The binder covers a surface of loops and short strands on an SCO family protein from Sphingobacterium. A proline and a methionine make a greasy patch at one end, aromatic and polar residues share the middle, and an acidic loop closes the far end. A helical minibinder of 65 residues lays its first helix along this surface, with its second helix alongside.

Target sequence: MQSFKFLRASLLLFSISVFHSCINQNKDKDDLPIMGEKEIVLVEKDGKKANDTIYHTIPAFRFVDQDSVWVSNEDVADKIYLADFFFTRCPTICPLLAKNMLIIAKEFEHEKRFVILSHTIDDKHDTPTVLRDYAKKVGAPLNWRFLNGPQNAVYKIAGKEGYFSYAEENPDVPGGFDHSGAFTLVDTKGHVRGVYDGTNEEDTKKAIVDIRKLLTQL

Starting binder: SREEKIKILENLETIMRAMFRMMFKKFKESVKKGFSEEEIKKKLKIPAEYLLELMEEYIEVKEEL

This is the structural model for those sequences.
Amino acid sequence: MQSFKFLRASLLLFSISVFHSCINQNKDKDDLPIMGEKEIVLVEKDGKKANDTIYHTIPAFRFVDQDSVWVSNEDVADKIYLADFFFTRCPTICPLLAKNMLIIAKEFEHEKRFVILSHTIDDKHDTPTVLRDYAKKVGAPLNWRFLNGPQNAVYKIAGKEGYFSYAEENPDVPGGFDHSGAFTLVDTKGHVRGVYDGTNEEDTKKAIVDIRKLLTQL
Amino acid sequence: SREEKIKILENLETIMRAMFRMMFKKFKESVKKGFSEEEIKKKLKIPAEYLLELMEEYIEVKEEL
């Protein structure tokens, strides 16, 4: 009789401690910090001056997808999204990048608050029709959109002003382009919350975990 | 916080490693094709400048720890 009461009291204390620890961890920690420069500005709120923080934010873009539909920042403003850079004639790292991105795309294919934006860096060859055929070839779900935009705009948004990736024309290498193969996680405010090596399976798993974390915060 | 800065450093390391991998591959291919030292330096200039900017950000975040 006394041993059963002691065992029940121990289980209750353990359960309460575990719940308090988890709640405090989730409340007090953000393990997906915003990347990039911060700017602190003075703003007026209710006639009172206060500090506000302006974070690095994905610049305005307006590109066309594989179905000739325009996609802009407004179309993803209510979504968590992953962005990367590719081209359909990439002989080297892009098959591996597409494989790893497909794993992520399938994990979230029924999640309407998540989308993938893959930017071609070969805008002259990778027309919307070519991108649609490529999407079919890689087995892309509907949450995976393939974007064509002016080369200079795509290269600019790829780097330090946007996704912290890299894209550049290079006529001296196979395929004619250089790119880093990074995946960039962006929240609903256009903030960069993570960067992943698209050639790495462990980074693919980490991206899935981090996407789930952001989705639970919506 | 300290934990947030550590995560930022990890993300910067990921970007920098991806840049190094791409640049090293570009270097090796250029040597194989017989490009001169000057031509190779010119081909690597833009990505190297970006890598240096990433390193500066890394150092700044590290110093805030």

All structures and binding outcomes here come from computation, and none has been measured. Each step is compared with the parent, meaning the best design up to that point.

## Step 1: I8V, R21K and M22N

Binder I8 rests on target P33. Binder R21 forms a salt bridge with target D197 and a hydrogen bond to the S180 backbone, while M22 lies against target Y166, D178 and H179. Do I8V, R21K and M22N together damage binding?

They do; predicted binding suffers, and the parent stays. The variant cannot be placed reliably on the target. Shortening these first-helix side chains may loosen the fit, though none can be singled out.

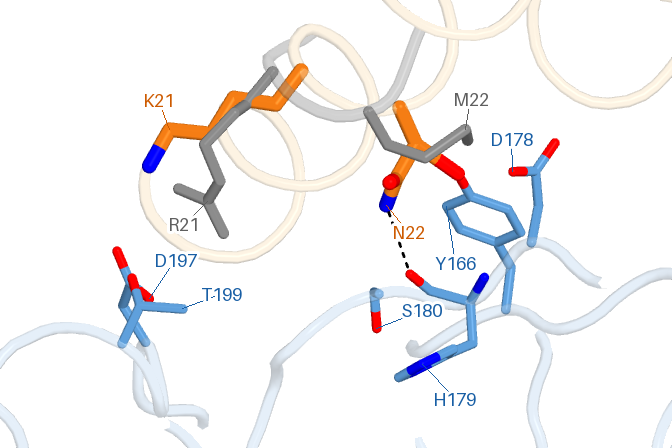
M22N and R21K near target Y166, D178, H179, S180 and D197, with old side chains gray, new ones orange and target residues blue. These views use one predicted model apiece and draw its polar contacts as dashes; the text follows the consensus of the predictions, so the two can differ.

## Step 2: M19Q, R21N and K43H

Binder M19 leans on target Y166, R21 holds target D197 and S180, and K43 on the second helix pairs with target D172. Are M19Q, R21N and K43H bad news for binding?

Yes, very bad news in the prediction, and they are dropped. No dependable bound arrangement emerges. A plausible cause is the removal of positive charges facing acids, combined with a polar amide beside an aromatic ring.

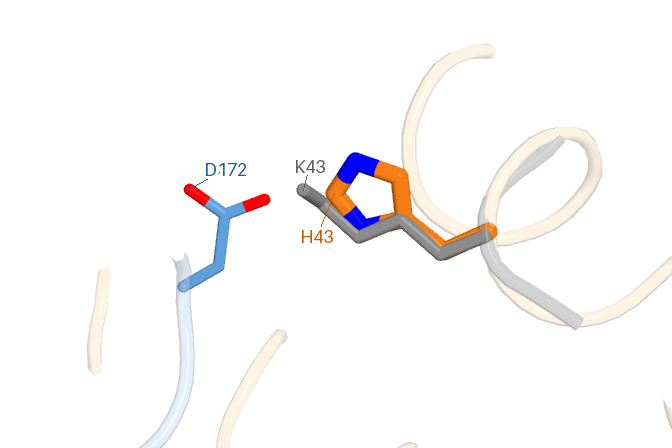
K43H beside target D172, with the variant laid onto the parent's pose.

## Step 3: E10F and K25R

On the first helix, E10 only grazes target K206, and K25 only grazes target T92. Does the pair E10F and K25R tend to improve binding or spoil it?

It tends to improve predicted binding, and both replacements enter the parent. F10 lies against target K206, and R25 forms a salt bridge with target D178. Binder I8 also reaches target M35, while K33 loses its hydrogen bond to the target's D172 backbone. The gain could come from the ring covering lysine's hydrocarbon stem, from arginine's reach toward the acid, or both.

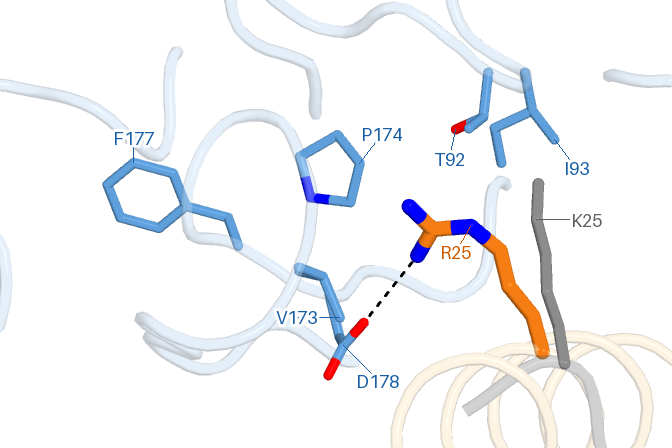
K25R among target T92, I93, F177 and D178.

## Step 4: T14E, I15A and M22L

Binder T14 sits on target Y196 and D197, I15 on target F164 and V195, and M22 against target Y166, D178 and H179. Would a variant with T14E, I15A and M22L bind better or worse than the parent?

Much worse, by prediction, so it is set aside. Its position on the target is uncertain. Glutamate may be repelled by D197, alanine may leave a hydrophobic gap, and branched leucine may fit less easily than methionine.

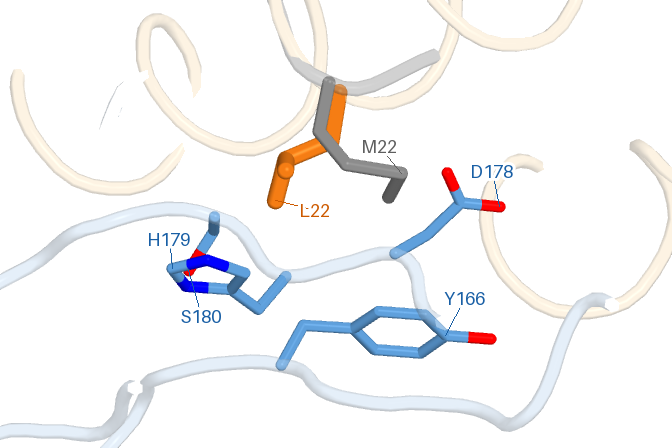
M22L laid onto the parent's pose, near target Y166, D178, H179 and S180.

## Step 5: Y50D

Y50, on the second helix, lies against target K160 and Y166. Is there any binding benefit from Y50D?

None; it is a large predicted liability, and tyrosine stays. D50 makes a salt bridge with K160, but the binder shifts. Its E29 meets target D172, while K26 loses its bridge to target D178 and P47 leaves target Y166. A charge pair apparently cannot replace the ring's broad support.

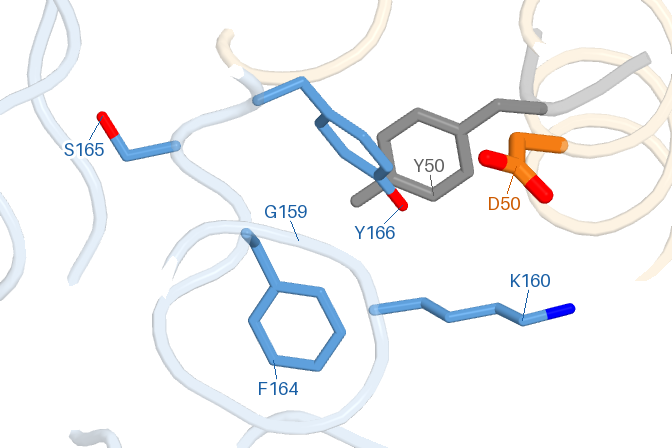
Y50D near target K160, F164, S165 and Y166.

## Step 6: R21M

Binder R21 pairs with target D197 and hydrogen bonds to target T199 and the S180 backbone. Does R21M harm binding?

It does; modelled binding weakens, and the parent is kept. M21 finds no lasting contact and the binder moves, although its K33 regains the bond to the target's D172 backbone. Methionine is long but cannot donate hydrogen bonds from its side chain, which probably makes it a poor match for this polar spot.

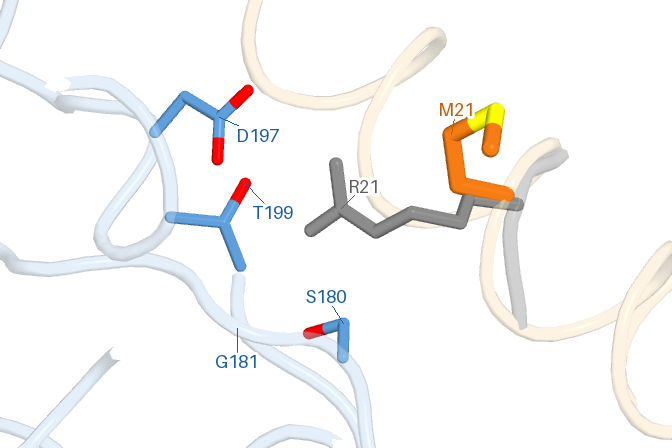
R21M beside target S180, G181, D197 and T199.

## Step 7: R21Q

The parent still has R21 linked to target S180, D197 and T199. Is R21Q bad news for binding?

It is neither good nor bad in the prediction, so arginine remains. Q21 only brushes D197 and T199, and binder A18 leaves S180. However, binder K7 gains a hydrogen bond to the target's D30 backbone, and R25 bonds to the target's H179 backbone and touches I93. These gains may compensate, or a polar amide may suit the spot better than methionine does. Either way, the charge seems dispensable.

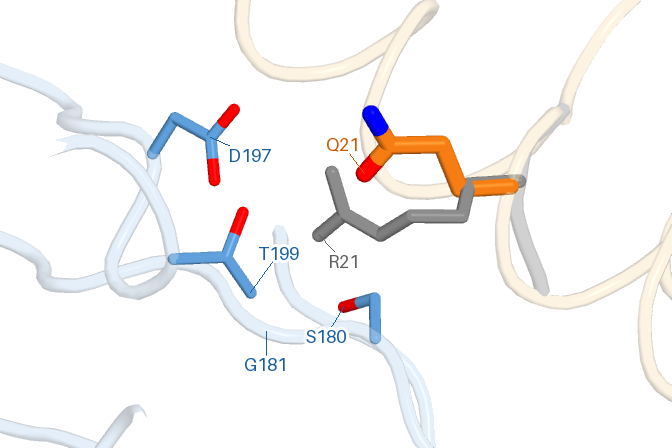
R21Q beside target S180, G181, D197 and T199.

## Step 8: K7H and I46W

Binder K7 hydrogen bonds to the target's D31 backbone and rests on target P33, near the like charge of K213. On the second helix, I46 touches target Y166. Do K7H and I46W tend to improve binding or spoil it?

They spoil predicted binding badly and are discarded. H7 keeps P33 but loses the hydrogen bond. W46 still meets Y166, while binder Y50 loses touch with it. The shorter histidine or crowding by tryptophan could contribute, though these modest changes hardly explain so large a drop.

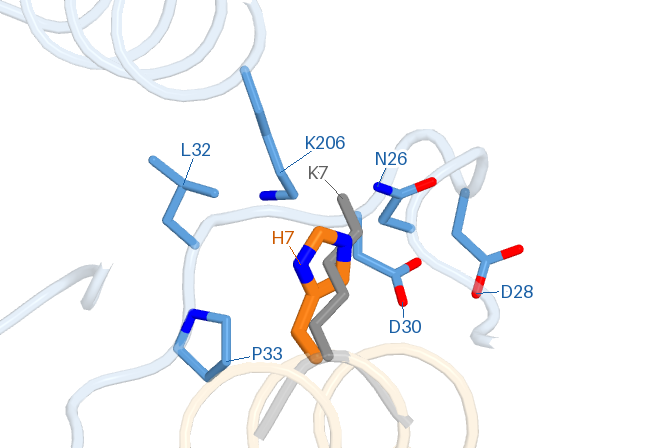
K7H near target D28, D30, L32 and P33, with the old binder laid onto the new pose.

## Step 9: E3A, K33L and K43D

Binder E3 scarcely reaches target K27. Binder K33 leans on target D172, with which K43 forms a salt bridge. With E3A, K33L and K43D, is binding better or worse?

Far worse, as computed, and the parent stands. The model settles on no trustworthy placement. Stripping lysines from around D172 and adding an acid there probably turns attraction into repulsion, although no replacement is tested alone.

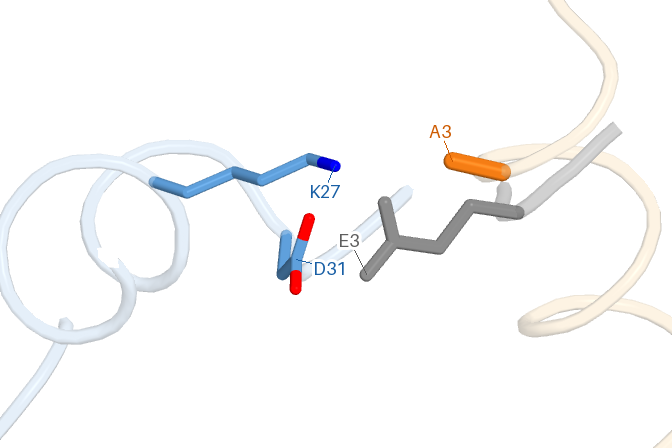
E3A laid onto the parent's pose, near target K27 and D31.

## Step 10: A18L

A18, midway along the first helix, touches target S180. Does A18L bring any binding benefit?

Yes, a predicted benefit, and this variant becomes the parent. L18 keeps S180 and extends to target A182 and D197. Because it is the only replacement, the credit is its own: leucine probably fills space that alanine's methyl group leaves empty.

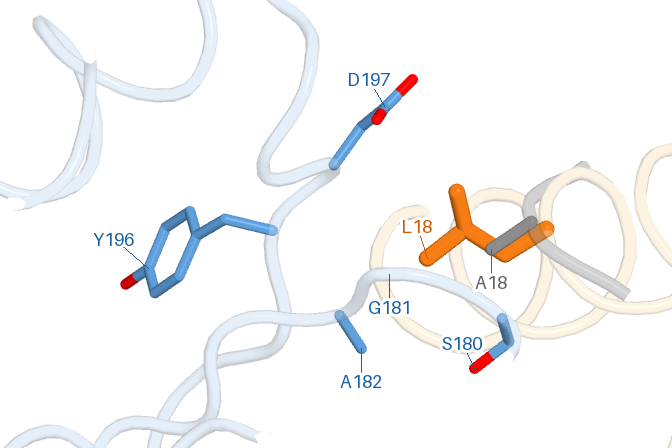
A18L among target S180, A182, Y196 and D197.

## Step 11: F24V

F24 belongs to the first helix but has no persistent contact with the target. Does F24V damage binding?

It doesn't; predicted binding is stable, and the parent keeps phenylalanine. V24 also stays clear of the target, which likely explains the indifference.

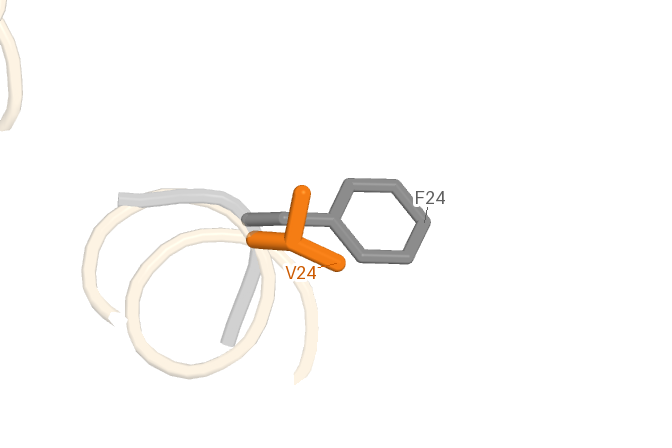
F24V, with no target residue close enough to be drawn.

## Step 12: I8E and E57L

Binder I8 covers target P33 and M35, while E57 on the second helix has no regular partner. Do I8E and E57L spell trouble for binding?

No, the prediction is about level, and neither is adopted. E8 keeps both neighbors and adds a salt bridge to target K38, and L57 touches target G36. Binder K7 loses its bond to the target's D31 backbone. The new contacts may merely offset that loss and the cost of a charge on a greasy patch.

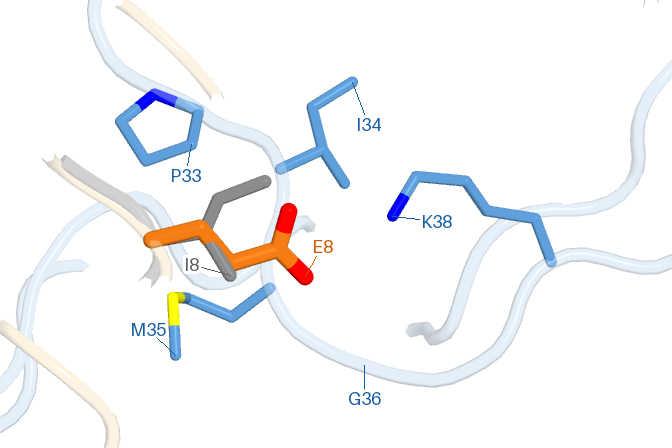
I8E near target P33, M35 and K38, with the old binder laid onto the new pose.

## Step 13: F35Y and P47N

F35, in the binder's loop, rests against target D172, and P47 on the second helix against target Y166. Are F35Y and P47N likely to help or hurt?

They seem to do neither to computed binding, so the parent is unchanged. Y35 adds a hydrogen bond to D172, and N47 trades packing for a hydrogen bond to Y166. Binder K26 loses its bridge to target D178. Such new bonds may gain little because they replace bonds to water.

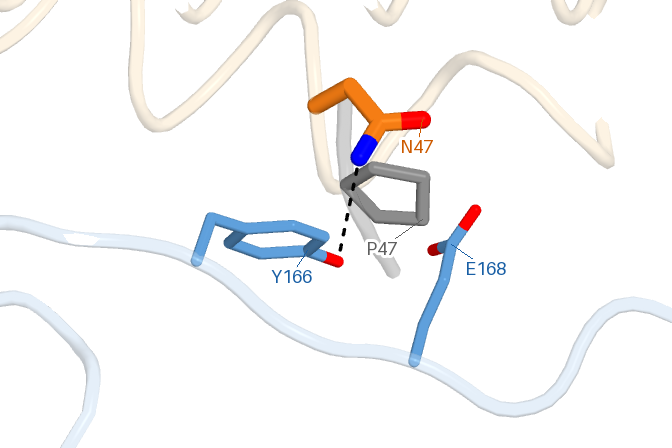
P47N beside target Y166 and E168.

## Step 14: L18E, R25H and K26T

Binder L18 nestles against target S180, A182 and D197. R25 now only skims target T92, I93, D178 and H179, while K26 pairs with target E168 and D178. Would L18E, R25H and K26T give better or worse binding?

Worse; predicted binding drops steeply, and all are rejected. With no reliable complex to inspect, charge is the likely explanation: an acid arrives beside D197 just as positive groups leave the acidic patch.

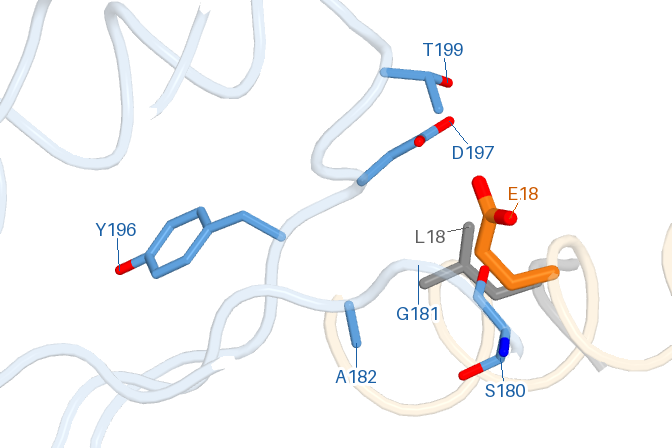
L18E laid onto the parent's pose, near target S180, A182 and D197.

## Step 15: M22F, I46N and E53R

Binder M22 spans target Y166, D178, H179 and S180. On the second helix, I46 just brushes Y166 and E53 pairs with target K160. Is anything gained from M22F, I46N and E53R?

No benefit and no harm are predicted, and the parent stays. F22 exchanges S180 for target E168, N46 remains marginal, and R53 lies against K160 despite their like charges. Binder R25 bonds to the target's H179 backbone, and K26 loses its D178 bridge. Aromatic packing may offset the poorer charge match, or each change may matter little.

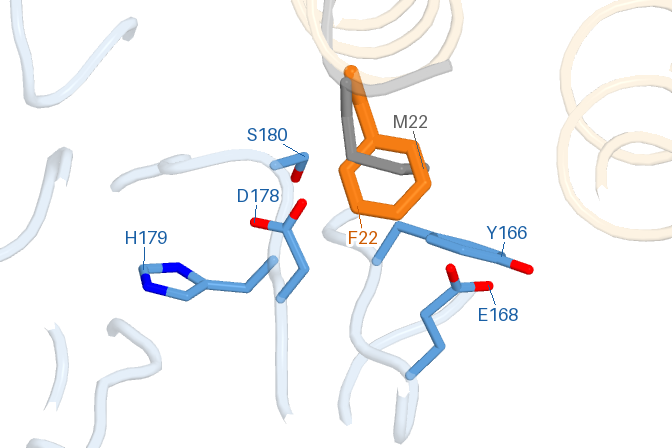
M22F among target Y166, E168, D178 and H179.

## Step 16: E4Q, F35R and P47M

Binder E4 lightly touches target P33, F35 leans on target D172, and P47 on target Y166. Do E4Q, F35R and P47M damage binding?

They don't; predicted binding improves, and all pass into the parent. R35 forms a salt bridge with D172, M47 keeps Y166, and Q4 skims target D28 and D31 through P33. Binder M22 and K26 gain packing against target E168. Against this, K7 loses its bond to target D31, K26 loses its bridge to target D178, and E3 nears the like charge of target D30. Arginine facing an acid and flexible methionine against a ring are both plausible contributors, but their effects cannot be separated.

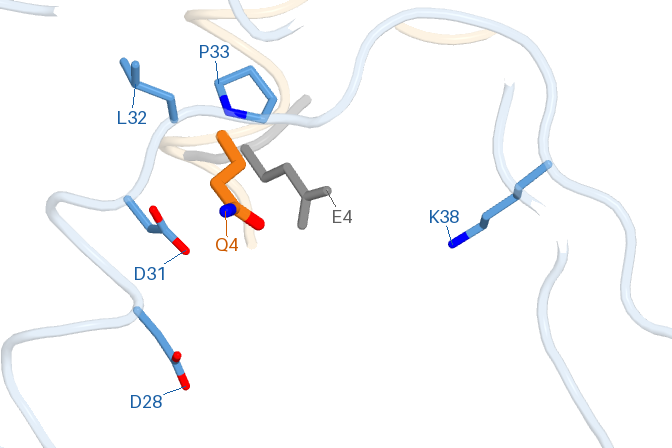
E4Q near target D28, D31, L32 and P33.

## Step 17: N11H and E53D

Binder N11 touches target M35 and hydrogen bonds to the V195 backbone, and E53 pairs with target K160. Are N11H and E53D bad news?

Neither good nor bad, by prediction, and they are not kept. H11 preserves asparagine's contacts and adds target G194 and Y196, D53 keeps the salt bridge, and binder E3 no longer sits close to target D30. Both replacements seem to do much the same job as the originals.

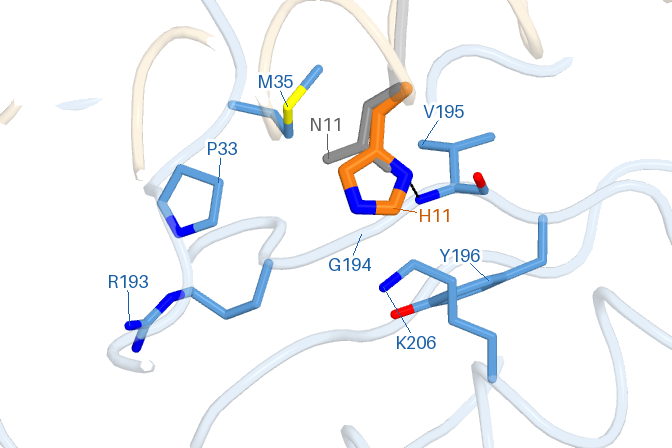
N11H among target M35, G194, V195 and Y196.

## Step 18: I8E and N11H

Binder I8 lies on target P33 and M35, a helical turn from N11, which meets target M35 and V195. Does combining I8E with N11H improve binding or spoil it?

It appears to do neither in the model, and the parent remains. Both keep the old contacts, with E8 adding a bridge to target K38 and H11 reaching target P33, G194 and Y196. Binder Q4 engages target D31 and the L32 backbone. Target D30 loses both its bond from K7 and its unfavorable neighbor E3. The added contacts yield no clear gain, and the structure does not show why.

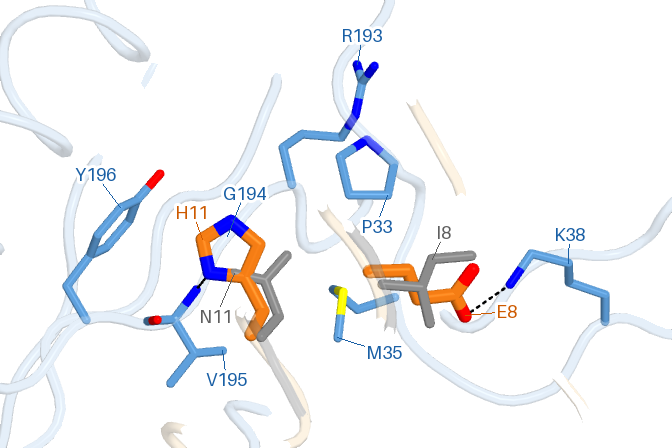
N11H and I8E near target P33, M35, K38, V195 and Y196.

## What this target wants

The best design comes from step 16. It carries E4Q, E10F, A18L, K25R, F35R and P47M, and is predicted to bind far better than the start, with a confidently modelled interface.

Final binder: SREQKIKILFNLETIMRLMFRMMFRKFKESVKKGRSEEEIKKKLKIMAEYLLELMEEYIEVKEEL

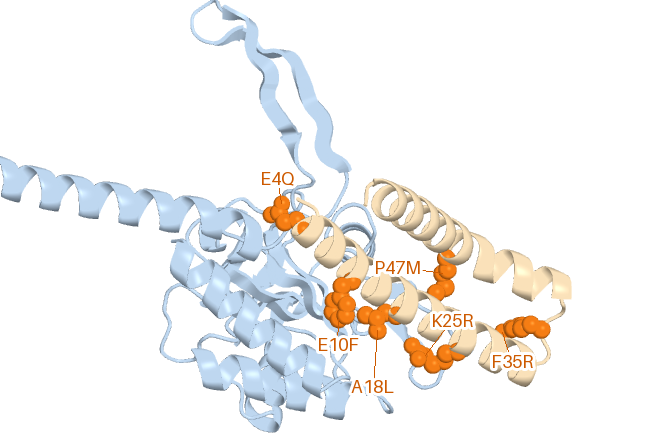
The final complex, with the target pale blue, the binder pale orange and side chains that differ from the start as orange spheres.

The predictions favor a largely nonpolar stripe along the first helix: I8 and L12 on the target's P33 and M35 patch, I15 on target F164 and V195, and M19 and M22 on target Y166. Leucine at 18, against target S180, A182 and D197, is the one gain shown in isolation. Beside it, position 21 does better with polar arginine or glutamine than with methionine. On the second helix, tyrosine at 50 is strongly preferred to aspartate against target K160.

They also favor positive side chains facing target E168, D172 and D178, supplied by binder R25, K26, K33 and R35. The support for R25 and R35, like that for F10 and M47, comes from grouped replacements. Binder positions 8, 11, 24 and 53 show some tolerance for change.

The predictions argue against acids at binder positions 14, 18 and 43, which face target aspartates, and against shrinking I15 or making M19 and M22 polar, though each of these is seen only in combination. An extra salt bridge or hydrogen bond is not enough by itself to raise expected affinity, especially when it costs existing packing.